The target is a bacterial VCBS repeat protein.

Target sequence: MERHLRFLADITGDGRADIVGFGEAGVYVSLARADGTYGPVTRVVDNFAYSAGGWRIDRHPRFLADTTGDGRADIVGFGNAGVYVSRALGNGGFDAPGLIVTNFGYDAGGWRVDQHPRFLADTTGDGRADIIGFGSAGVWLHRS

Starting binder: QARPDDYLLFPVDFEEIQREARRIAADEGPEGATAYFRRLFRDAKVDVPEEALQSFVRFFASR

Co-folded model of the target and the binder:
Amino acid sequence: MERHLRFLADITGDGRADIVGFGEAGVYVSLARADGTYGPVTRVVDNFAYSAGGWRIDRHPRFLADTTGDGRADIVGFGNAGVYVSRALGNGGFDAPGLIVTNFGYDAGGWRVDQHPRFLADTTGDGRADIIGFGSAGVWLHRS
Amino acid sequence: QARPDDYLLFPVDFEEIQREARRIAADEGPEGATAYFRRLFRDAKVDVPEEALQSFVRFFASR
Repeated sequence: MERHLRFLADITGDGRADIVGFGEAGVYVSLARADGTYGPVTRVVDNFAYSAGGWRIDRHPRFLADTTGDGRADIVGFGNAGVYVSRALGNGGFDAPGLIVTNFGYDAGGWRVDQHPRFLADTTGDGRADIIGFGSAGVWLHRS
Repeated sequence: QARPDDYLLFPVDFEEIQREARRIAADEGPEGATAYFRRLFRDAKVDVPEEALQSFVRFFASR
């Protein structure tokens, strides 16, 4: 079964939302141009996908959010072991995924999509998205 | 910081939040449920953007 999640997010910092898709084999992007057109679709990360890293829609939420305050949306994935981030490089690409938090994961903390929603929001005004999770024990916060 | 800064903000379980959010949304509409989440986080001294509060409502009150 094909697994696709699609987002509009500025991954270059140019103020224009780009198309970012989590496809079957990886992360695909099409960059917005100043004239309102979009560039070619390219696969930029071999992870965060069903056949690349074992990511499942029913287990592993994925989002775009600025985790560094640099004005570029980063990839944030809630995997088995916790929270993985790939930071936007500014050119439409991303760095290697890194495990930054050993919580909020399918195994790390026992988080489940239908019971335990996780959200990214800036709670401090510093331009960095934080993690808010509604877990079984209560509400958890991670500040970037 | 030397390690991840994740912590339990307040110990209100999932079922209680869902029950209250649904009850308030039924009585006062989605704006009421938004205010419920705003009060929860305000009491915990965490500033949550309105867009995120509305996302909580969509998850808890419309499911």

All structures and binding outcomes here come from computation, not from measurement.

## Round 1: P11G

The binder's P11 sits in the loop after its strand and only grazes target A137 and G138. With glycine there, predicted binding is much weaker, and the starting design remains the incumbent. G11 grazes the same residues, so contacts do not explain the loss. Proline restricts the backbone while glycine frees it, so P11 may hold the loop in a useful shape.

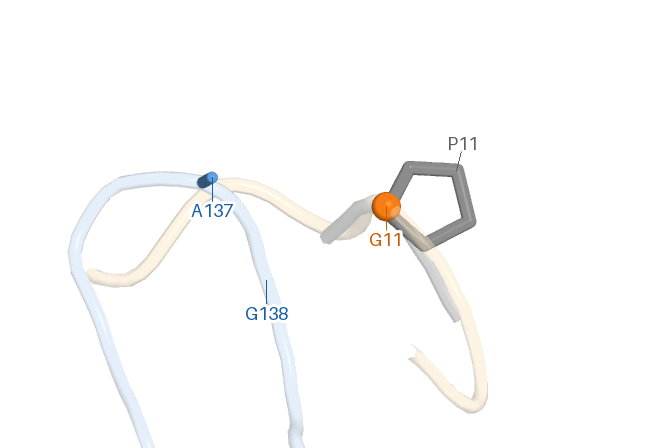
P11G beside target A137 and G138, with the old side chain in gray, the new in orange and the target's residues in blue. These views use one predicted model apiece and draw its polar contacts as dashes; the text follows the consensus of the predictions, so the two can differ.

## Round 2: P4A + Y7V + F10N

The binder's loop residue P4 brushes target I100, V101 and H142. On the strand, Y7 and F10 lie against target L141 and V139, respectively, and pair with them through backbone hydrogen bonds. The set is predicted to destabilize the complex greatly and is dropped.

V7 keeps its backbone bond but loses its packing, N10 loses both, and binder D6 no longer bonds to target N103. New contacts from the binder's far end do not compensate. The combination probably loosens the strand, though no single edit can be blamed.

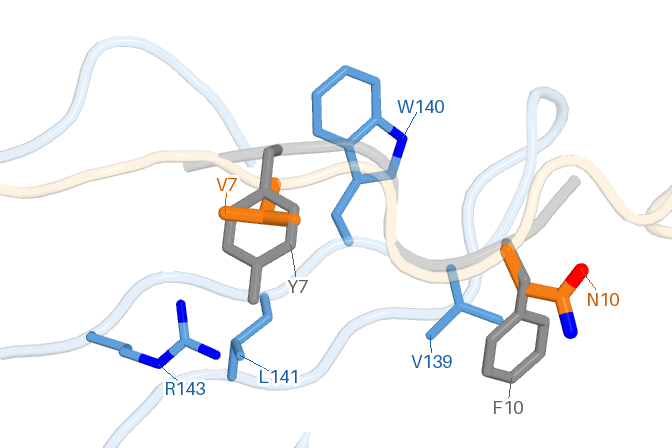
Y7V and F10N with target V139, W140, L141 and R143.

## Round 3: D6Q + L8Y + F60Y

On the binder's strand, D6 touches target V101 and H142 and hydrogen-bonds to N103, while L8 rests on target G138 and W140. F60, in helix 3, covers target P117 and F134. Predicted affinity is far lower, and the incumbent stays. The variant cannot be placed reliably on the target, so there are no contacts to explain why.

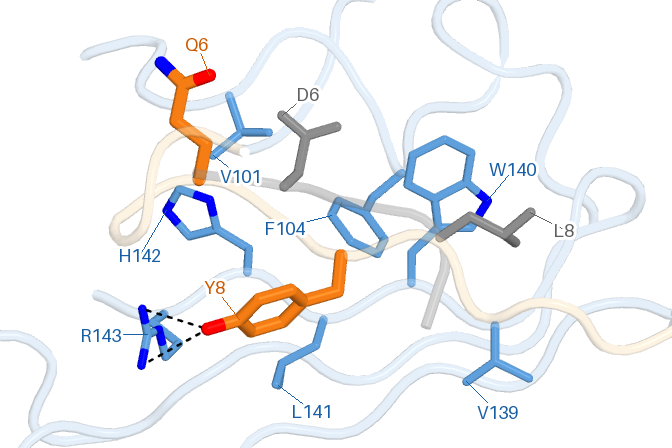
D6Q and L8Y near target V101, F104, W140 and H142.

## Round 4: D6T

This edit changes only D6, the strand residue that meets target V101, N103 and H142. Predicted binding is much stronger, and the variant becomes the incumbent.

T6 keeps the packing on target V101 and H142, adds F104, and hydrogen-bonds to H142 instead of N103. Farther along, binder F14 gains contact with target H116 and a backbone bond to G135, while binder L9 stops packing on target V139. Threonine may suit this partly hydrophobic site because it is uncharged, favors strands and can still form hydrogen bonds.

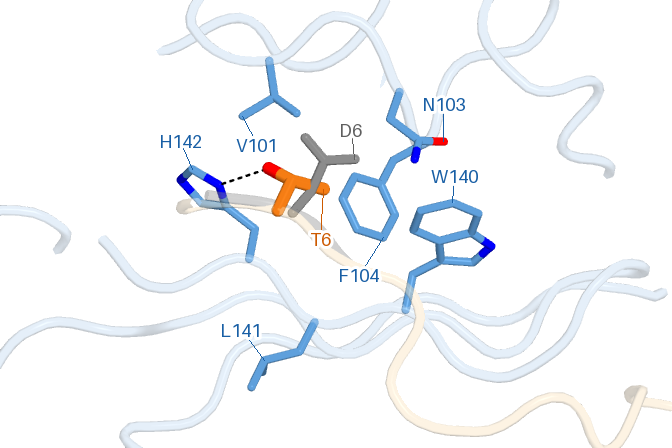
D6T among target V101, N103, F104 and H142.

## Round 5: D47R

The binder's D47 lies in a loop, in marginal contact with target D122 and T123. Reversing its charge leaves predicted affinity about the same, so D47 stays. R47 only skims target T123, and some strand packing is gained while binder D13 and F14 lose contacts. Position 47 seems too peripheral for its charge to matter.

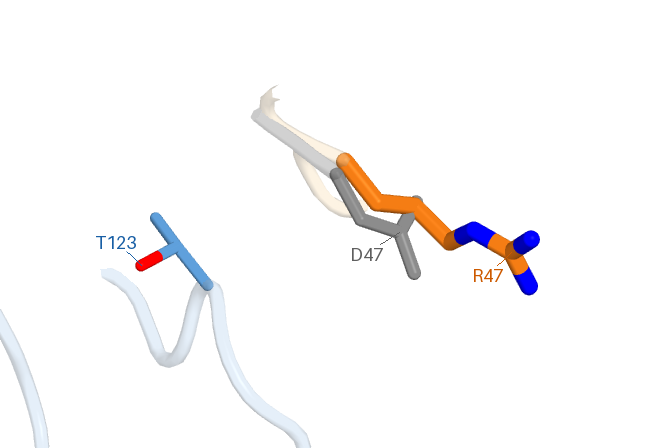
D47R next to target T123.

## Round 6: D13S + F14A + F59W

The binder's loop residue D13 touches target S136. F14, in helix 1, lies against target Q115 and H116 and has a backbone bond to G135. F59, in helix 3, rests on target P117. The predicted effect is positive, and all three edits enter the incumbent.

W59 spreads over target D114, Q115, P117 and F119. A14 keeps the backbone bond and now meets target F134, while S13 stays on S136. Binder P49 loses its packing on target A121. The broader tryptophan ring is a plausible source of the gain, but its share cannot be separated from the others.

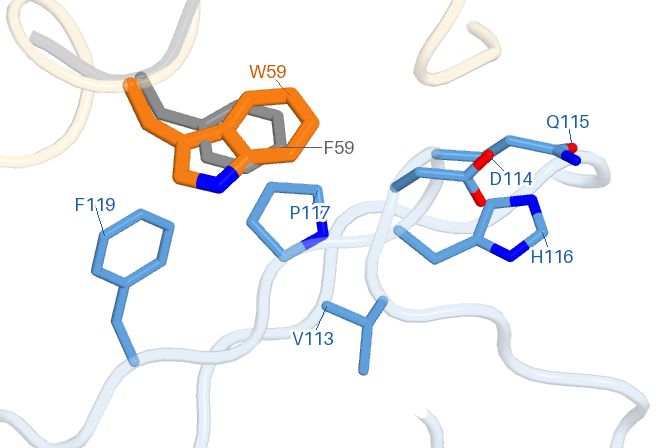
F59W against target D114, Q115, P117 and F119.

## Round 7: F37M

In the binder's helix 2, F37 leans on target F134. Methionine is predicted to be harmless but no improvement, and is not kept. M37 makes no lasting contact with the target. The loss may be tolerated because binder I17, F41, F56 and F60 also surround target F134.

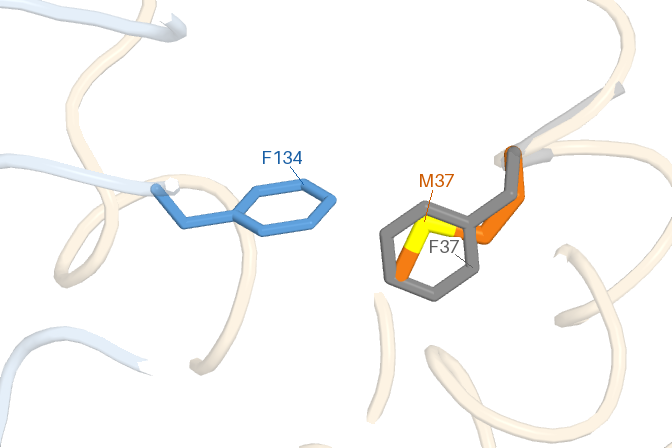
F37M beside target F134.

## Round 8: F10Y + F56M + W59Q

Binder F10 pairs with target V139. In helix 3, F56 sits on target F119, I132 and F134, and W59 spans target D114, Q115, P117 and F119. Predicted binding is weaker, so the incumbent holds.

Y10 and M56 keep their predecessors' partners, but Q59 no longer reaches target D114 or Q115. Trading two rings for flexible chains probably covers this patch less well, though the edits are not tested separately.

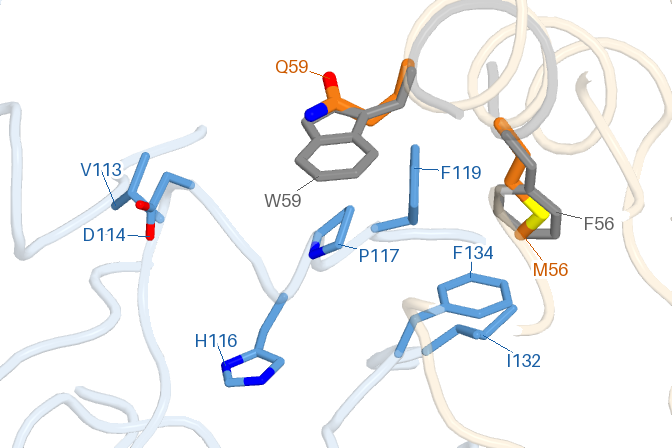
W59Q and F56M with target D114, P117, F119, I132 and F134.

## Round 9: R3K + F10L + D47S

The binder's loop residue R3 lies near the like-charged target R143, F10 is on target V139, and D47 grazes target D122 and T123. Predicted affinity hardly moves, and none of the edits is carried forward. K3 has no stable partner, S47 remains peripheral, and L10 preserves both packing and backbone pairing. Position 10 appears not to need a ring.

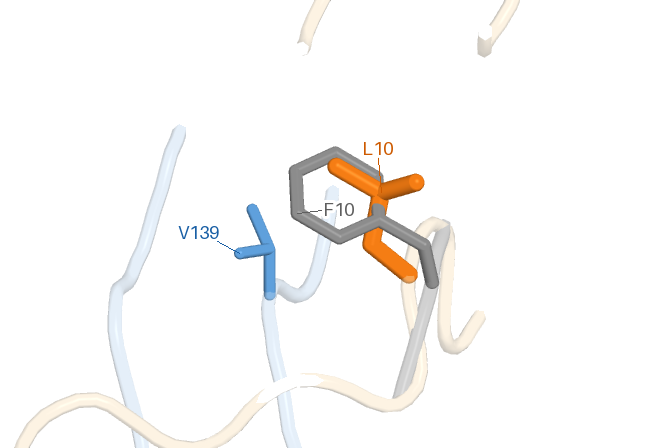
F10L at target V139.

## Round 10: D5G + Y7V + S55R

Binder D5, just before the strand, bonds through its backbone to target H142 and R143. Y7 pairs with and rests on target L141, and S55 in helix 3 touches target F119. The predicted effect is neutral, leaving the incumbent in place.

G5 and V7 retain the backbone bonds, which may be what matters there, although V7 loses its packing. R55 stays on target F119 and adds a hydrogen bond to the backbone of L120, with no net gain for the set.

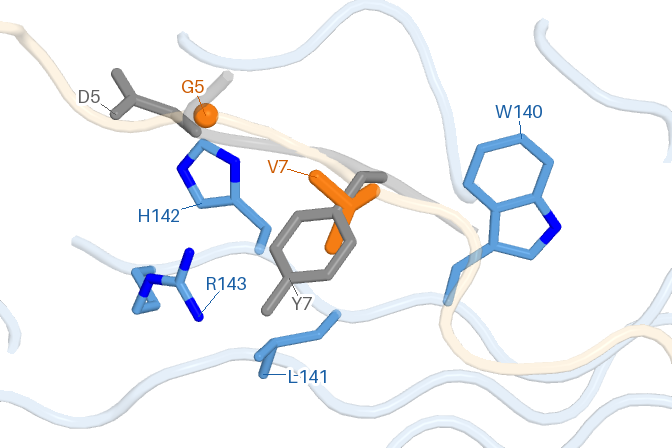
Y7V and D5G along target W140, L141, H142 and R143.

## Round 11: S13D + F41Y + R63Q

Binder S13 touches target S136, and the terminal R63 brushes target D114. F41, in helix 2, nestles among target I132, F134 and V139. Together the edits are predicted to be very harmful and are discarded.

No dependable bound arrangement emerges. One possibility is that tyrosine forces a hydroxyl into a hydrophobic site. S13D is a less likely cause, since it restores a residue that earlier incumbents carry, but none of the edits is isolated.

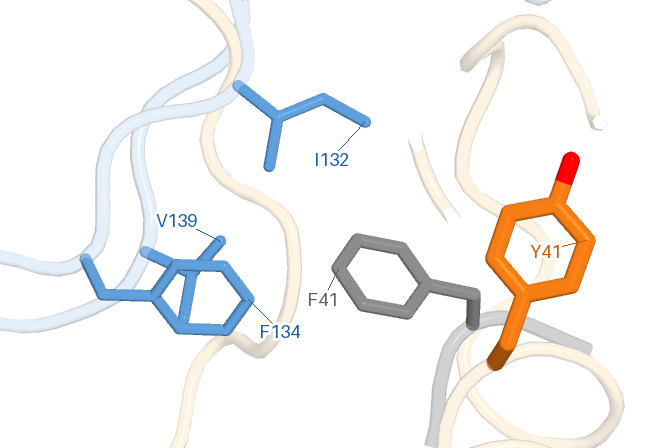
F41Y, laid onto the earlier design's pose, with target I132, F134 and V139.

## Round 12: Y7R + D47E + F56E

Binder Y7 lies on target L141, D47 skims target D122 and T123, and F56 covers target F119, I132 and F134. These edits are predicted to destabilize the complex and are not adopted.

R7 keeps the backbone bond but loses its packing and brings a positive charge near target R143. E56 loses target I132 and sets a carboxylate on a hydrophobic surface, where shedding water is costly. Either could contribute, while E47 remains at the margin.

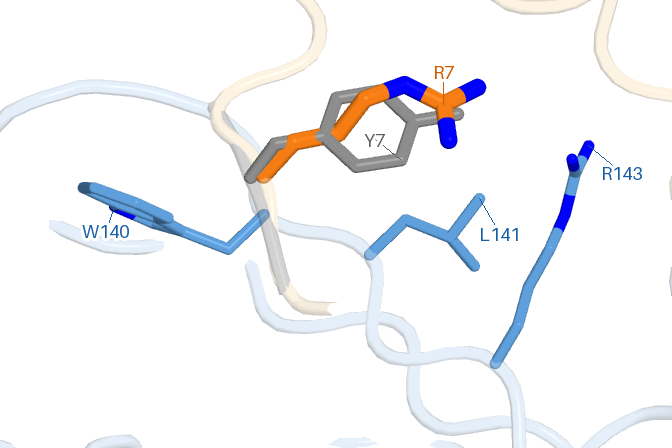
Y7R near target W140, L141 and R143.

## Round 13: T6M

The binder's T6 contacts target V101, F104 and H142, with a hydrogen bond to the last. With methionine, predicted binding is essentially unchanged, and threonine stays. M6 lacks that bond and lies against target N103, F104 and W140. This suggests that the gain in round 4 owes more to removing the charge or reaching target F104 than to a particular hydrogen bond.

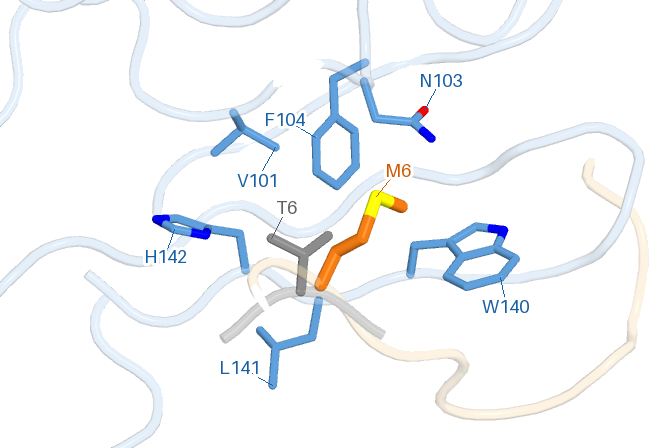
T6M among target V101, N103, F104, W140 and H142.

## Round 14: Y7V + F56Y + F60L

Binder Y7 rests on target L141. In helix 3, F56 contacts target F119, I132 and F134, and F60 contacts target P117 and F134. The predicted effect is strongly negative, and the incumbent stands.

Y56 shifts from target I132 to P117, L60 has no steady partner, and binder S55 and W59 also lose packing. New polar contacts elsewhere do not make up for this. Since Y7V is tolerated in round 10, the helix edits are the likelier cause, perhaps by disturbing the fit of the aromatic face.

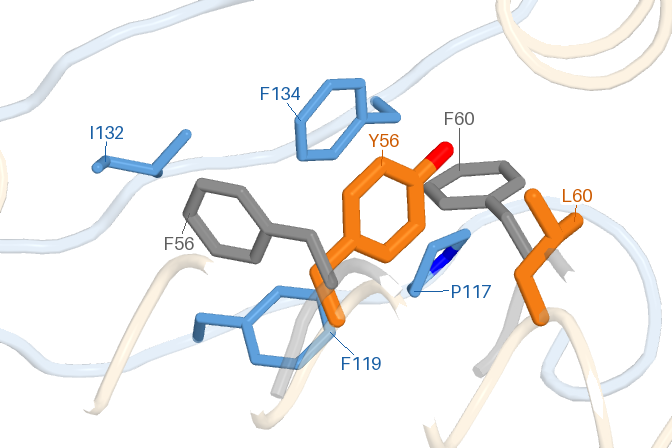
F56Y and F60L over target P117, F119, I132 and F134.

## Round 15: Y7E + F10L + D47S

The binder's Y7 and F10 pair with target L141 and V139, and D47 sits at the edge of target D122 and T123. Predicted affinity stays level, so the set is left behind.

Both backbone pairings survive, and E7 forms a salt bridge with target R143. That gain may be offset by lost packing on target L141 and by binder T6 leaving target H142 to bond with N103.

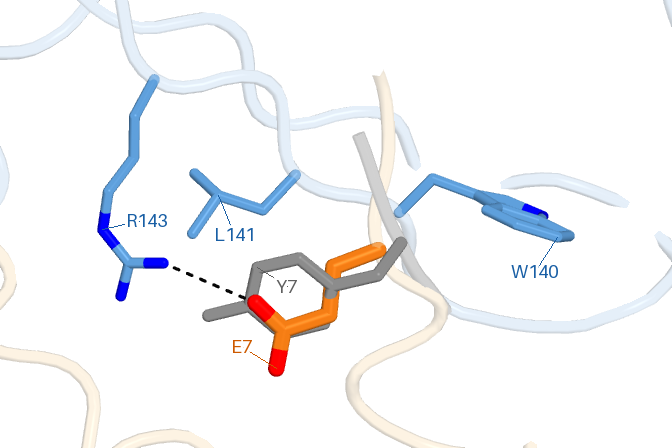
Y7E with target W140, L141 and R143.

## Round 16: F10N

Binder F10, which lies against target V139 and bonds to its backbone, now changes alone. Asparagine is predicted to be harmless, with no gain that would displace the incumbent. N10 keeps both interactions, unlike in round 2. The loss there probably depends on the accompanying edits or on the starting design's background.

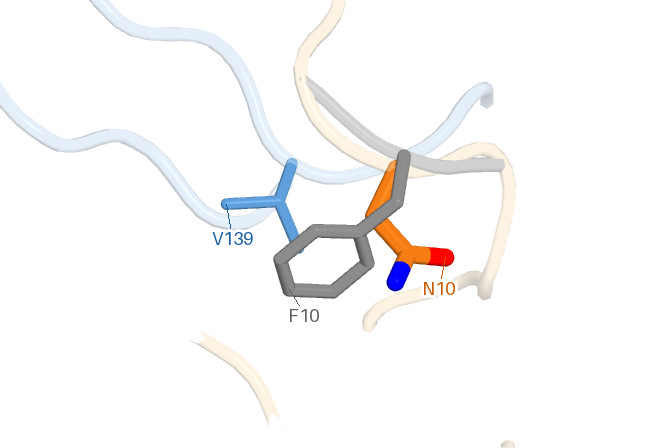
F10N beside target V139.

## Round 17: R3Q + L9F + F10K

Binder R3 is close to target R143. L9 and F10 both form backbone bonds with target V139, and F10 also packs against it. Predicted binding is neither stronger nor weaker, and the incumbent is retained.

Q3 removes the like-charge pairing, F9 adds packing on target V139 and L141, and K10 keeps the old contacts. Again, this stretch seems to depend more on its backbone than on its side chains.

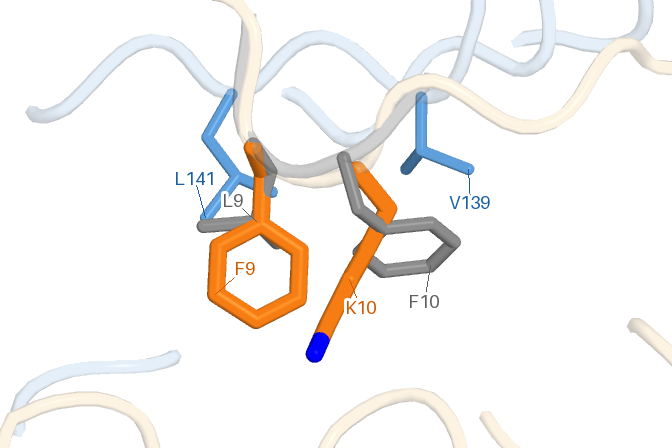
L9F and F10K with target V139 and L141.

## Round 18: A14S

In the binder's helix 1, A14 touches target F134 and shares a backbone bond with G135. Serine has no appreciable predicted effect and is not kept. S14 preserves both contacts and adds a hydrogen bond to the backbone of target Q115. That bond may only repay the cost of taking the hydroxyl out of water.

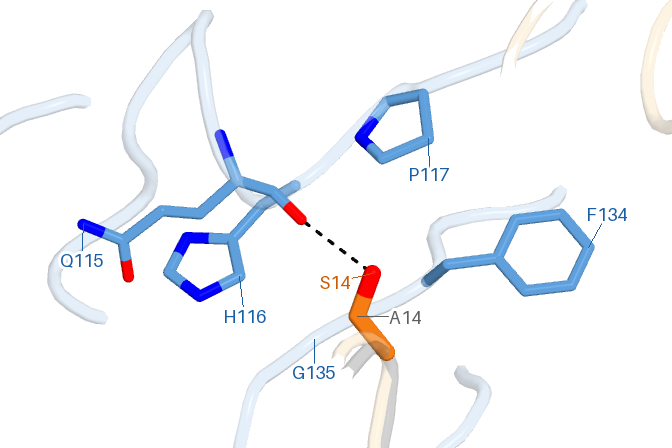
A14S near target Q115, F134 and G135.

## The final design

The best design is the incumbent from round 6, carrying D6T + D13S + F14A + F59W. Its predicted binding is much stronger than that of the starting design, and its interface is modelled with confidence.

Final binder: QARPDTYLLFPVSAEEIQREARRIAADEGPEGATAYFRRLFRDAKVDVPEEALQSFVRWFASR

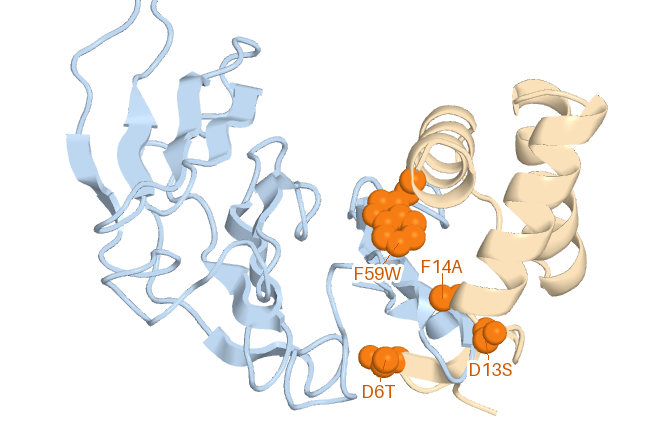
The whole final complex, with the target in pale blue, the binder in pale orange and the side chains that differ from the start as orange spheres.

## What this target wants

The predictions favor a binder whose residues 5 to 10 run along target V139 to R143, held by backbone hydrogen bonds. Position 6 does best with an uncharged side chain that reaches target F104, such as threonine or methionine. Positions 7 and 10 accept varied side chains in the improved design, while the proline at 11 should not give way to glycine.

They also favor broad hydrophobic cover of target P117, F119, I132 and F134. The best design supplies it with phenylalanines at binder positions 41, 56 and 60 and tryptophan at 59, alongside a small residue at 14 whose backbone bonds to target G135. Every set that makes one of those aromatic residues smaller, charged or hydroxyl-bearing lowers predicted affinity. Such edits are best avoided, although none is tested alone. Extra polar contacts at the rim, and changes of charge at binder positions 3 and 47, bring no predicted gain in the variants tried.